The target is a bacterial RNase H type-1 domain-containing protein.

Target sequence: MKLITFTDGGSRNNPGPAAIGVIIKNETGKTLAAYGEYIGTETNNTAEYMAVISALKKARELGADTVECYMDSLLVVEQMNRRWKVKEPHLQKLFVQTWNAAAQFKKATFTHVRREKNKEADAQVNKTLDRRH

Starting nanobody, numbered sequentially along its chain: QVQLVESGGALVQPGGSLRLSCAASGFDISNANMRWYRQAPGKEREWVAGISAGDGGPSYEDSVKGRFTISRDDARNTVYLQMNSLKPEDTAVYYCAADMLSLDLFLEFHLYWGQGTQVTVSS

Co-folded model of the target and the binder:
């Protein structure tokens, strides 16, 4: 089974209160999961990685053996496709976690999309952060 | 020196069971994504099951879900594939593979293969 994920992560103040947003769809475009999660005080880049990790774990729980991951973070996409080096030590740890999560799939791909194409995931982030005011 | 040695392949009747072992040396399997692949005569090698590094759980190709179980024993540095309810279409050479990511400034990627063990399911 192939699933498509859309993820977003963000923080207020960077670092600051942070959340992830995850949308998972099947090949016909039906949404199988839509959620946000507060992740404490984190940077934007940390939140983006944690969103992808969460989506990969959820996609596996839903029975996917192939996953196509879409996100608005060029940094995560370029690093996961091994086009950019991962120099920050804490990002290296998140990269390893993401790589190991992706390794559970027959195939996992990472593709950048513009923010206007990632609105549902962004909405989950904002909804989560707004609930904690 | 990294080595992977598979064992446990045999001839079994349909409906039978086998347990494959993959003994690893030269690295800790807890640091690698361990996988089983198989290759039937005249077919391409296909992924069967995997267990990821660290605290990752098992994953399975759809045709083996519920019949096959991957597990690892970190103390023995060995990965297992328990195969139940075997079918003639499970006949293949089974390969153990280790996918390692070396954590340094360049994130080196290493892929290692065993020599394979033959599984034959025939009445």
């Amino acid at each position: 089974m192939k699933l498509i994920t859309f993820t977003d992560g963000g923080s207020r103040n960077n670092p600051g209160p942070a959340a992830i947003g995850v949308i998972i769809k099947n090949e016909t475009g039906k949404t199988l999961a839509a959620y946000g999660e507060y992740i404490g005080t984190e940077t934007n880049n940390t939140a983006e990685y944690m969103a992808v990790i969460s989506a990969l774990k959820k996609a596996r729980e839903l029975g996917a053996d192939t996953v196509e991951c879409y996100m608005d973070s060029l940094l995560v996409v370029e690093q996961m496709n091994r086009r950019w080096k991962v120099k920050e030590p804490h990002l290296q740890k998140l990269f390893v976690q993401t790589w190991n999560a992706a390794a559970q799939f027959k195939k996992a791909t990472f593709t950048h999309v513009r923010r206007e194409k990632n609105k549902e995931a962004d909405a989950q982030v904002n909804k989560t952060l707004d609930r904690r005011h | 020196q990294v080595q992977l040695v598979e064992s446990g392949g045999a001839l079994v009747q349909p409906g039978g069971s086998l347990r494959l072992s993959c003994a690893a040396s030269g690295f800790d399997i807890s640091n690698a994504n361990m996988r089983w692949y198989r290759q039937a005569p005249g077919k391409e090698r296909e992924w069967v099951a995997g267990i990821s590094a660290g605290d990752g759980g098992p994953s399975y190709e759809d045709s083996v879900k519920g019949r096959f179980t991957i597990s690892r024993d970190d103390a023995r540095n060995t990965v297992y594939l328990q195969m139940n309810s075997l079918k003639p279409e499970d006949t293949a050479v089974y390969y153990c593979a280790a996918d390692m990511l070396s954590l340094d400034l360049f994130l080196e990627f290493h892929l290692y293969w065993g020599q394979g063990t033959q599984v034959t399911v025939s009445s």

Every structure and outcome here is a computed prediction, and no binding has been measured.

## Round 1: S52G

What does S52G do in the binder's CDR2, when the starting design has no reliable placement on the target?

The score is about level, and the start remains the incumbent. The variant is also unplaced, leaving no contacts to interpret.

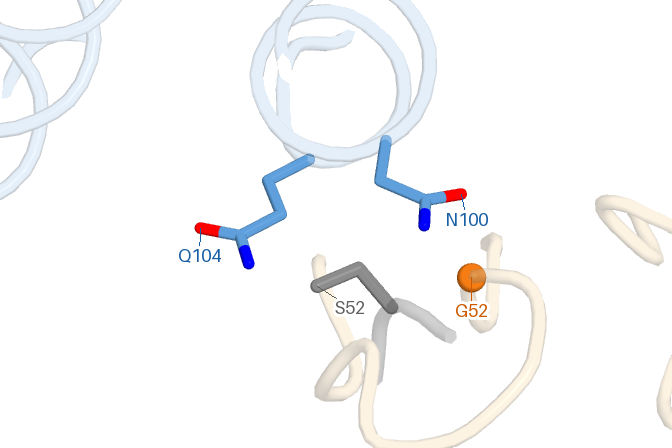
S52G beside target N100 and Q104, with the old side chain gray, the new one orange and target residues blue. Here and below, any dashes link polar atoms that lie close in one sampled model; the text counts only contacts that most of the models share.

## Round 2: L103S

How does L103S fare in CDR3, where the leucine has no assignable contacts?

It ties, roughly, with the incumbent and is dropped. Trading this hydrophobic side chain for a small polar one leaves the binder's position uncertain.

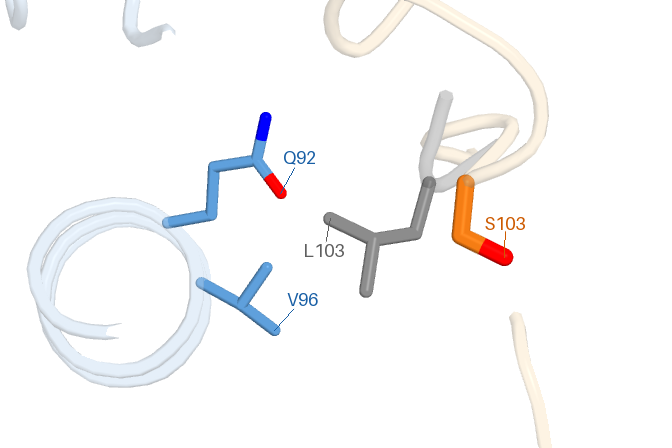
L103S with target Q92 and V96.

## Round 3: G54Y

What follows when G54Y adds an aromatic ring to CDR2 of the unplaced binder?

A large predicted gain makes this the incumbent. The binder now takes a definite position, with its Y54 against target N100, A101 and Q104. The broad ring probably anchors CDR2 by covering helical surface that glycine cannot reach.

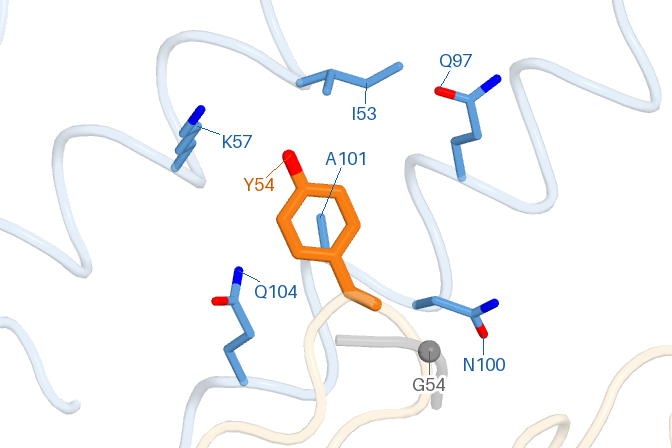
G54Y, with the old binder laid onto the new pose, among target I53, K57, Q97, N100, A101 and Q104.

## Round 4: F109S

Binder F109, in CDR3, rests against target R82, F95 and W99. What does F109S do?

It is far inferior by the score and is discarded. The binder no longer settles anywhere convincingly, suggesting that serine is too small and polar for this largely aromatic patch.

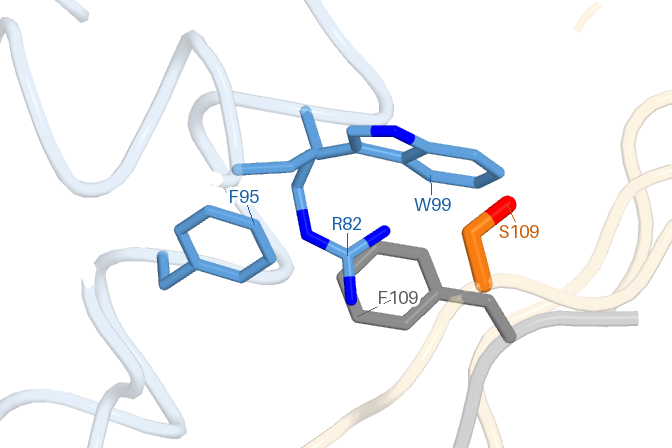
F109S facing target R82, F95 and W99.

## Round 5: D104G

Binder D104, in CDR3, makes no lasting contact. How does D104G compare?

The mutation is expected to enhance affinity and joins the incumbent. The new glycine's backbone hydrogen-bonds to target Q92, binder F106 meets target K85 and K87, and binder L107 forms a backbone-to-backbone hydrogen bond with target V86. Glycine's flexibility may let CDR3 bend to lie along this target loop.

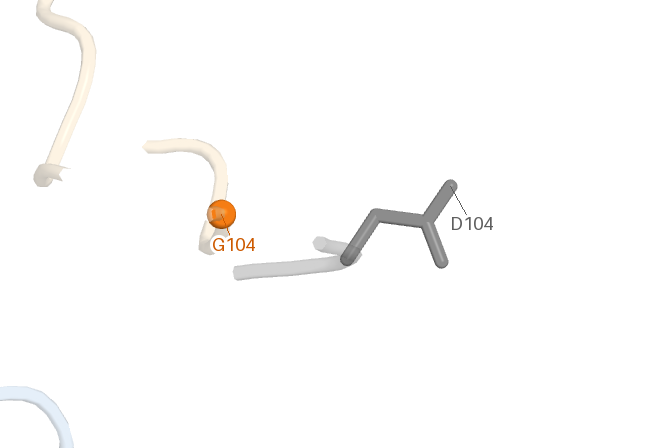
D104G, with the old binder superimposed on the new pose.

## Round 6: P58L/L101R

In the binder, the backbone of CDR2's P58 hydrogen-bonds to target R60, while CDR3's L101 nestles against target F95, V96 and W99. What comes of P58L/L101R?

The pair brings a large predicted loss and is dropped. No dependable binding arrangement remains. Arginine may put charge on a hydrophobic patch, or losing proline may loosen CDR2; their effects cannot be separated.

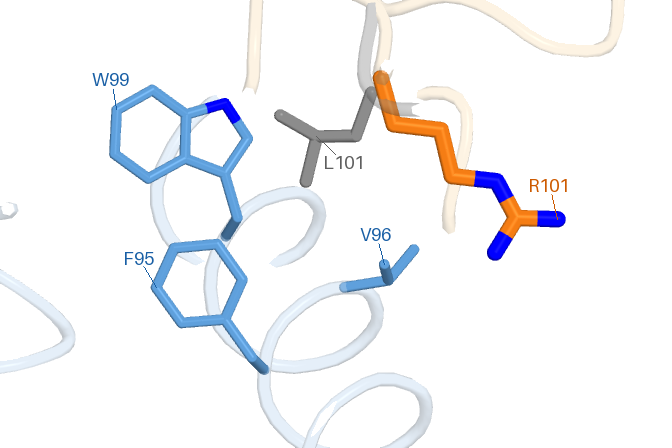
L101R with target F95, V96 and W99.

## Round 7: G104Q

Binder G104 bonds through its backbone to target Q92. What happens with G104Q?

This is expected to reduce affinity, so glycine stays. That bond disappears, along with the hold of binder F106 on target K85 and K87 and the bond from binder L107 to target V86. Neutral glutamine and charged aspartate both trail glycine, which points to backbone freedom more than charge.

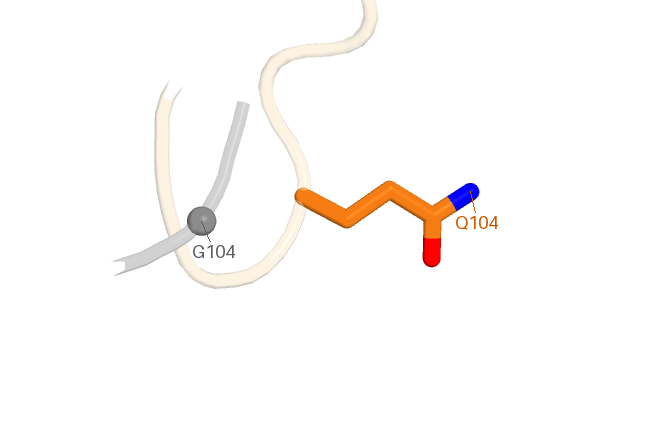
G104Q, with the old binder overlaid on the new pose.

## Round 8: D99T/L101I

In CDR3, binder D99 touches and hydrogen-bonds to target W99, and binder L101 covers target F95, V96 and W99. How does D99T/L101I fare?

It is inferior by the score and is set aside. Isoleucine keeps leucine's partners, but threonine makes no stable contact. Binder Y54 leaves target Q104 and binder L107 loses its bond to target V86, though binder S59 gains one to the target Q104 backbone. Losing the tryptophan bond is a plausible cause, but neither mutation is isolated.

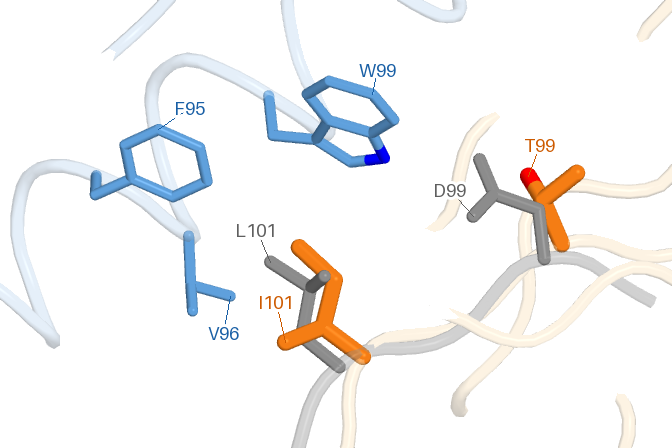
D99T/L101I beside target F95, V96 and W99.

## Round 9: A53T

Binder A53, in CDR2, sits against target N100. What is the effect of A53T?

The result is a predicted loss, and alanine stays. Threonine hydrogen-bonds to target N100, and binder S59 to the target Q104 backbone, but binder G104 and F106 lose their contacts with target Q92, K85 and K87. Extra bulk in CDR2 may shift the binder at CDR3's expense.

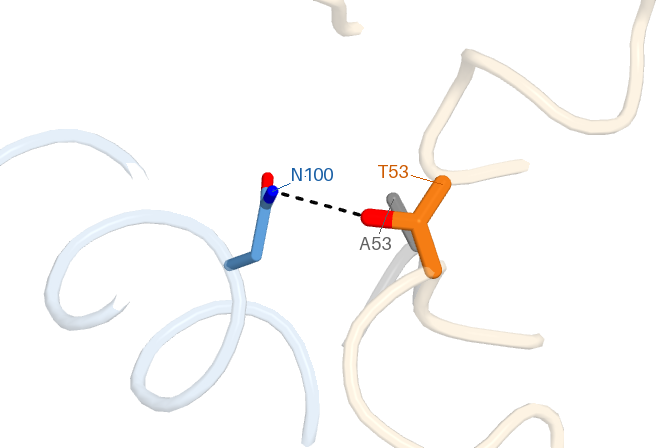
A53T next to target N100.

## Round 10: Y54N/L101I

Binder Y54 lies across target N100, A101 and Q104, and binder L101 across target F95, V96 and W99. Where does Y54N/L101I rank?

By the score it is inferior, leaving the incumbent in place. Isoleucine again keeps the same partners, while asparagine only grazes target N100. Hydrogen bonds from binder S52 to target N100 and binder L107 to target V86 vanish. The missing ring may be responsible, though isoleucine could contribute.

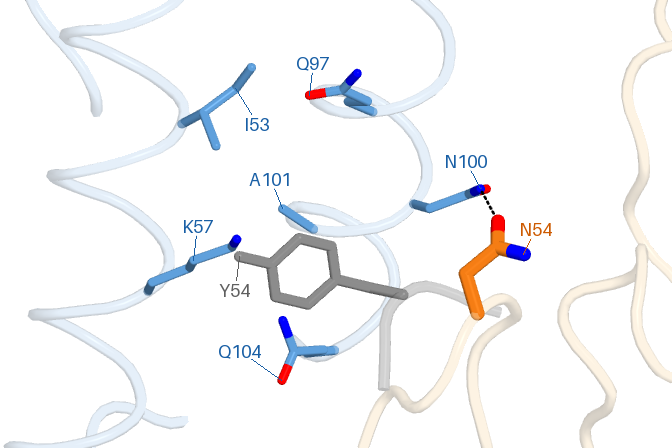
Y54N among target I53, K57, Q97, N100, A101 and Q104.

## Round 11: A53K

What if A53K replaces the binder's methyl group against target N100 with a long, charged side chain?

Reduced affinity is expected, and the mutation is not kept. Lysine still touches target N100, but the trade seen with threonine recurs: binder S59 gains its bond while binder G104 and F106 let go. Such different side chains acting alike suggests that size is the problem.

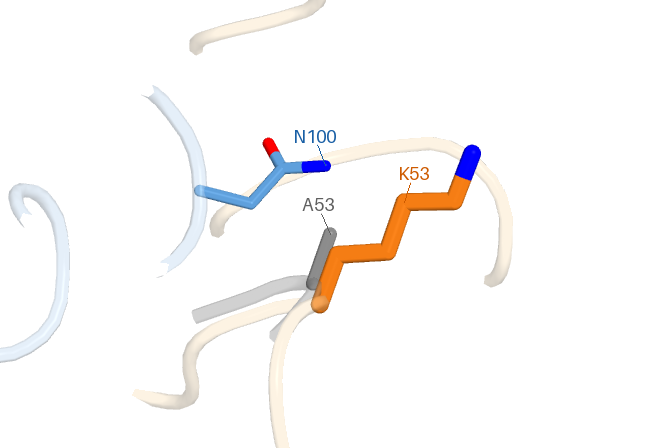
A53K next to target N100.

## Round 12: F109T

How does F109T fare, exchanging the binder's ring against target R82, F95 and W99 for a short, branched side chain?

The predicted loss is large, so phenylalanine remains. As with serine, the binder cannot be reliably positioned. Threonine's extra methyl is apparently no substitute for an aromatic face.

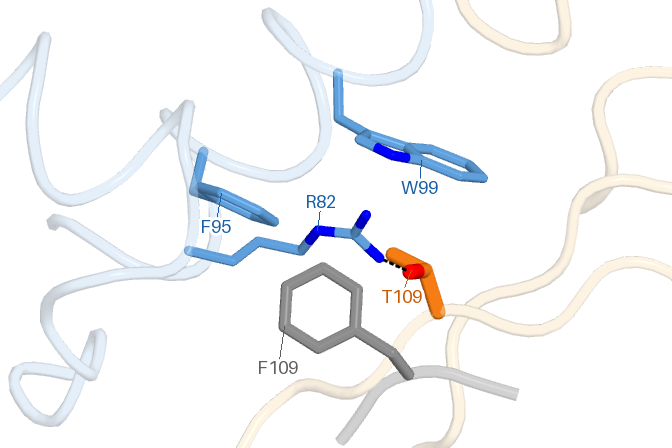
F109T facing target R82, F95 and W99.

## Round 13: D99L

Binder D99 both leans on and hydrogen-bonds to target W99. What does D99L bring?

It is expected to reduce affinity sharply and is discarded. Leucine hardly reaches the tryptophan. Binder R35 gains bonds to the backbone of target A103 and F105, and binder D55 a salt bridge to target R60, but binder S52, Y54 and P58 lose contacts with target A103, Q104 and R60, respectively. Aspartate probably helps align the interface through a hydrogen bond that leucine cannot make and threonine does not keep.

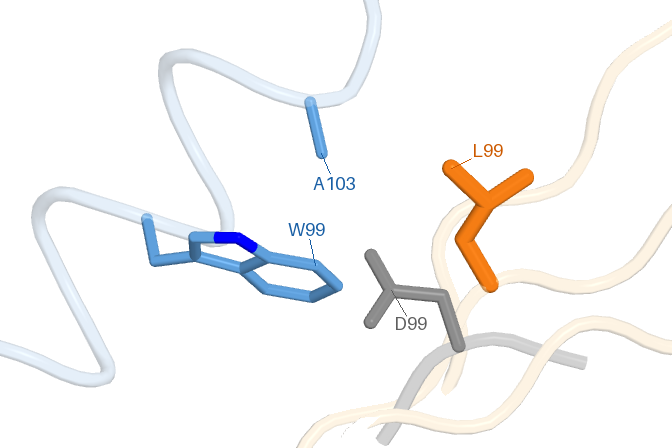
D99L with target W99 and A103.

## Round 14: Y54G

What happens when Y54G removes the binder's ring from target N100, A101 and Q104?

The reversion is inferior by the score, and tyrosine stays. Glycine holds no contact, binder S52 loses its links to target N100 and A103, and binder G104 its bond to target Q92. New contacts from binder N33 and S59 apparently cannot replace the ring as an anchor.

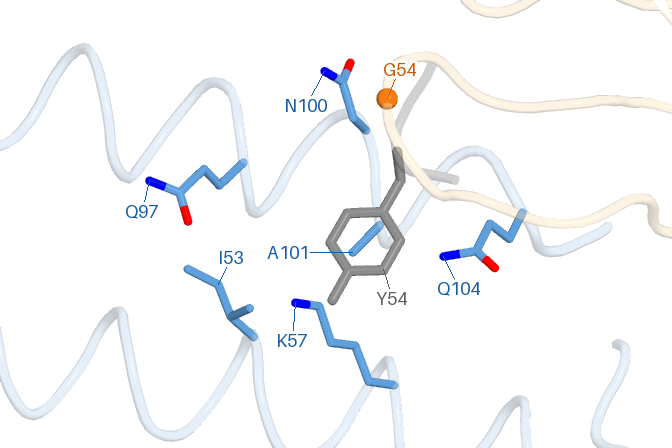
Y54G among target I53, K57, Q97, N100, A101 and Q104.

## Round 15: L101E/F109Y

Binder L101 and F109 together cover target R82, F95, V96 and W99. How does L101E/F109Y compare?

A large predicted loss leaves the incumbent unchanged. The binder's placement becomes uncertain. Burying glutamate's charge is probably costly, and tyrosine's hydroxyl may crowd the patch, but neither is tested alone.

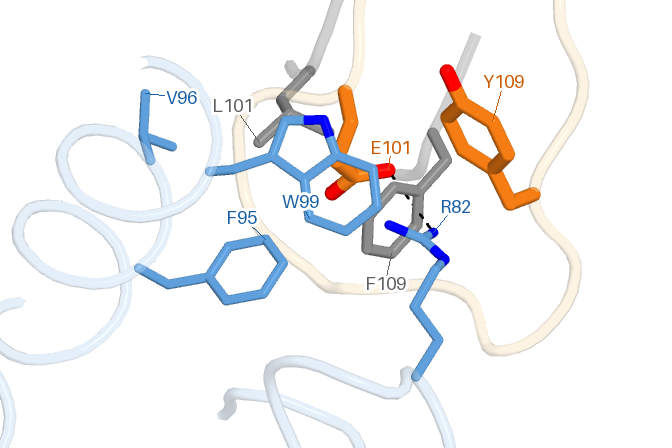
L101E/F109Y with target R82, F95, V96 and W99.

## Round 16: S30K/L105I

Binder S30, in CDR1, has no persistent contact, while binder L105, in CDR3, bonds through its backbone to target Q92. What does S30K/L105I do?

The pair is superior by the score and becomes the incumbent. Lysine finds no steady partner and isoleucine keeps the same backbone bond, so the contacts do not explain the gain or show which mutation matters.

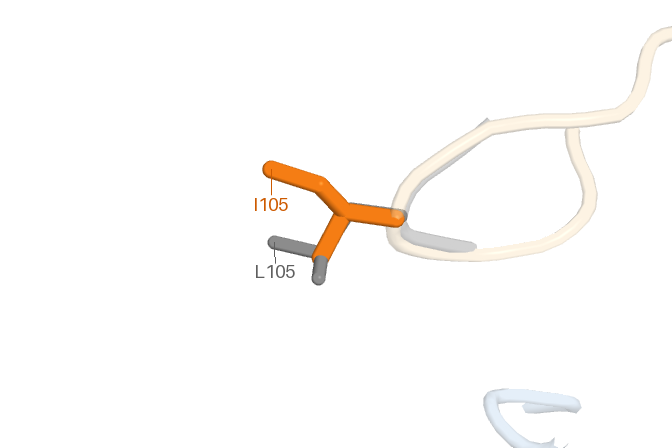
L105I in close-up.

## Round 17: S52G

Binder S52 now hydrogen-bonds to the backbone of target N100 and touches target A103 and Q104. What does S52G do in this setting?

It is far inferior by the score and is dropped. Glycine only brushes target N100, and its neighbors rearrange: binder N33 trades its bond with target N100 for contact with target W99, binder A53 swaps packing for a backbone bond to target N100, and binder Y54 leaves that residue and meets target V96. Serine seems to keep CDR2 aligned. In round 1 there was presumably no settled interface to disturb.

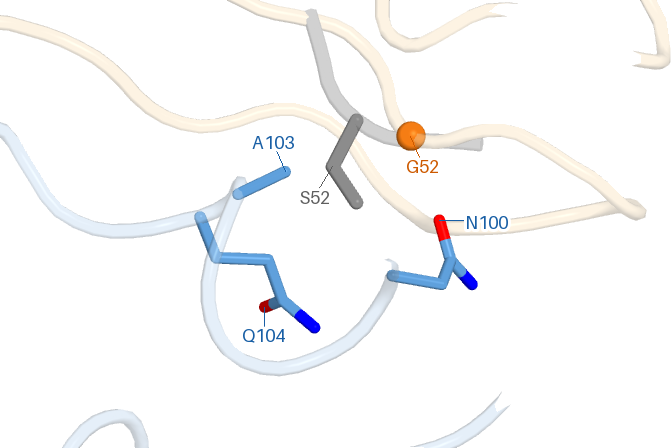
S52G beside target N100, A103 and Q104.

## The overall best

Which design leads? The one carrying S30K/G54Y/D104G/L105I is far superior to the start by the score, with a confidently predicted interface.

Its sequence: QVQLVESGGALVQPGGSLRLSCAASGFDIKNANMRWYRQAPGKEREWVAGISAYDGGPSYEDSVKGRFTISRDDARNTVYLQMNSLKPEDTAVYYCAADMLSLGIFLEFHLYWGQGTQVTVSS

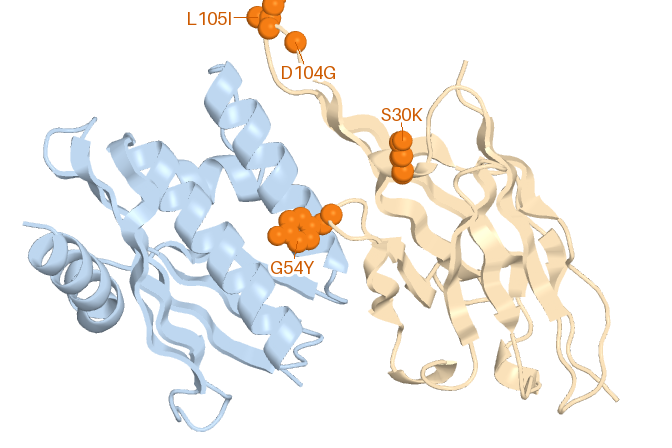
The whole complex, with the target pale blue, the binder pale orange and side chains that differ from the start as orange spheres.

What does this target want from a binder? The predictions favor hydrophobic cover for the helical patch around target F95 and W99, supplied by binder L101 and F109, with binder D99 hydrogen-bonding to the tryptophan. Around target N100, they favor a small hydrogen-bonding serine at binder position 52, a compact alanine at 53 and a broad tyrosine ring at 54. Glycine at binder position 104 appears to let CDR3 reach target Q92 and lay binder F106 and L107 along the target loop from K85 to K87.

The predictions disfavor small polar residues at binder position 109, extra bulk at 53 or 104, leucine at 99, and glycine at 52 or 54. Charge at binder position 101 also looks unfavorable, although it appears only alongside other mutations.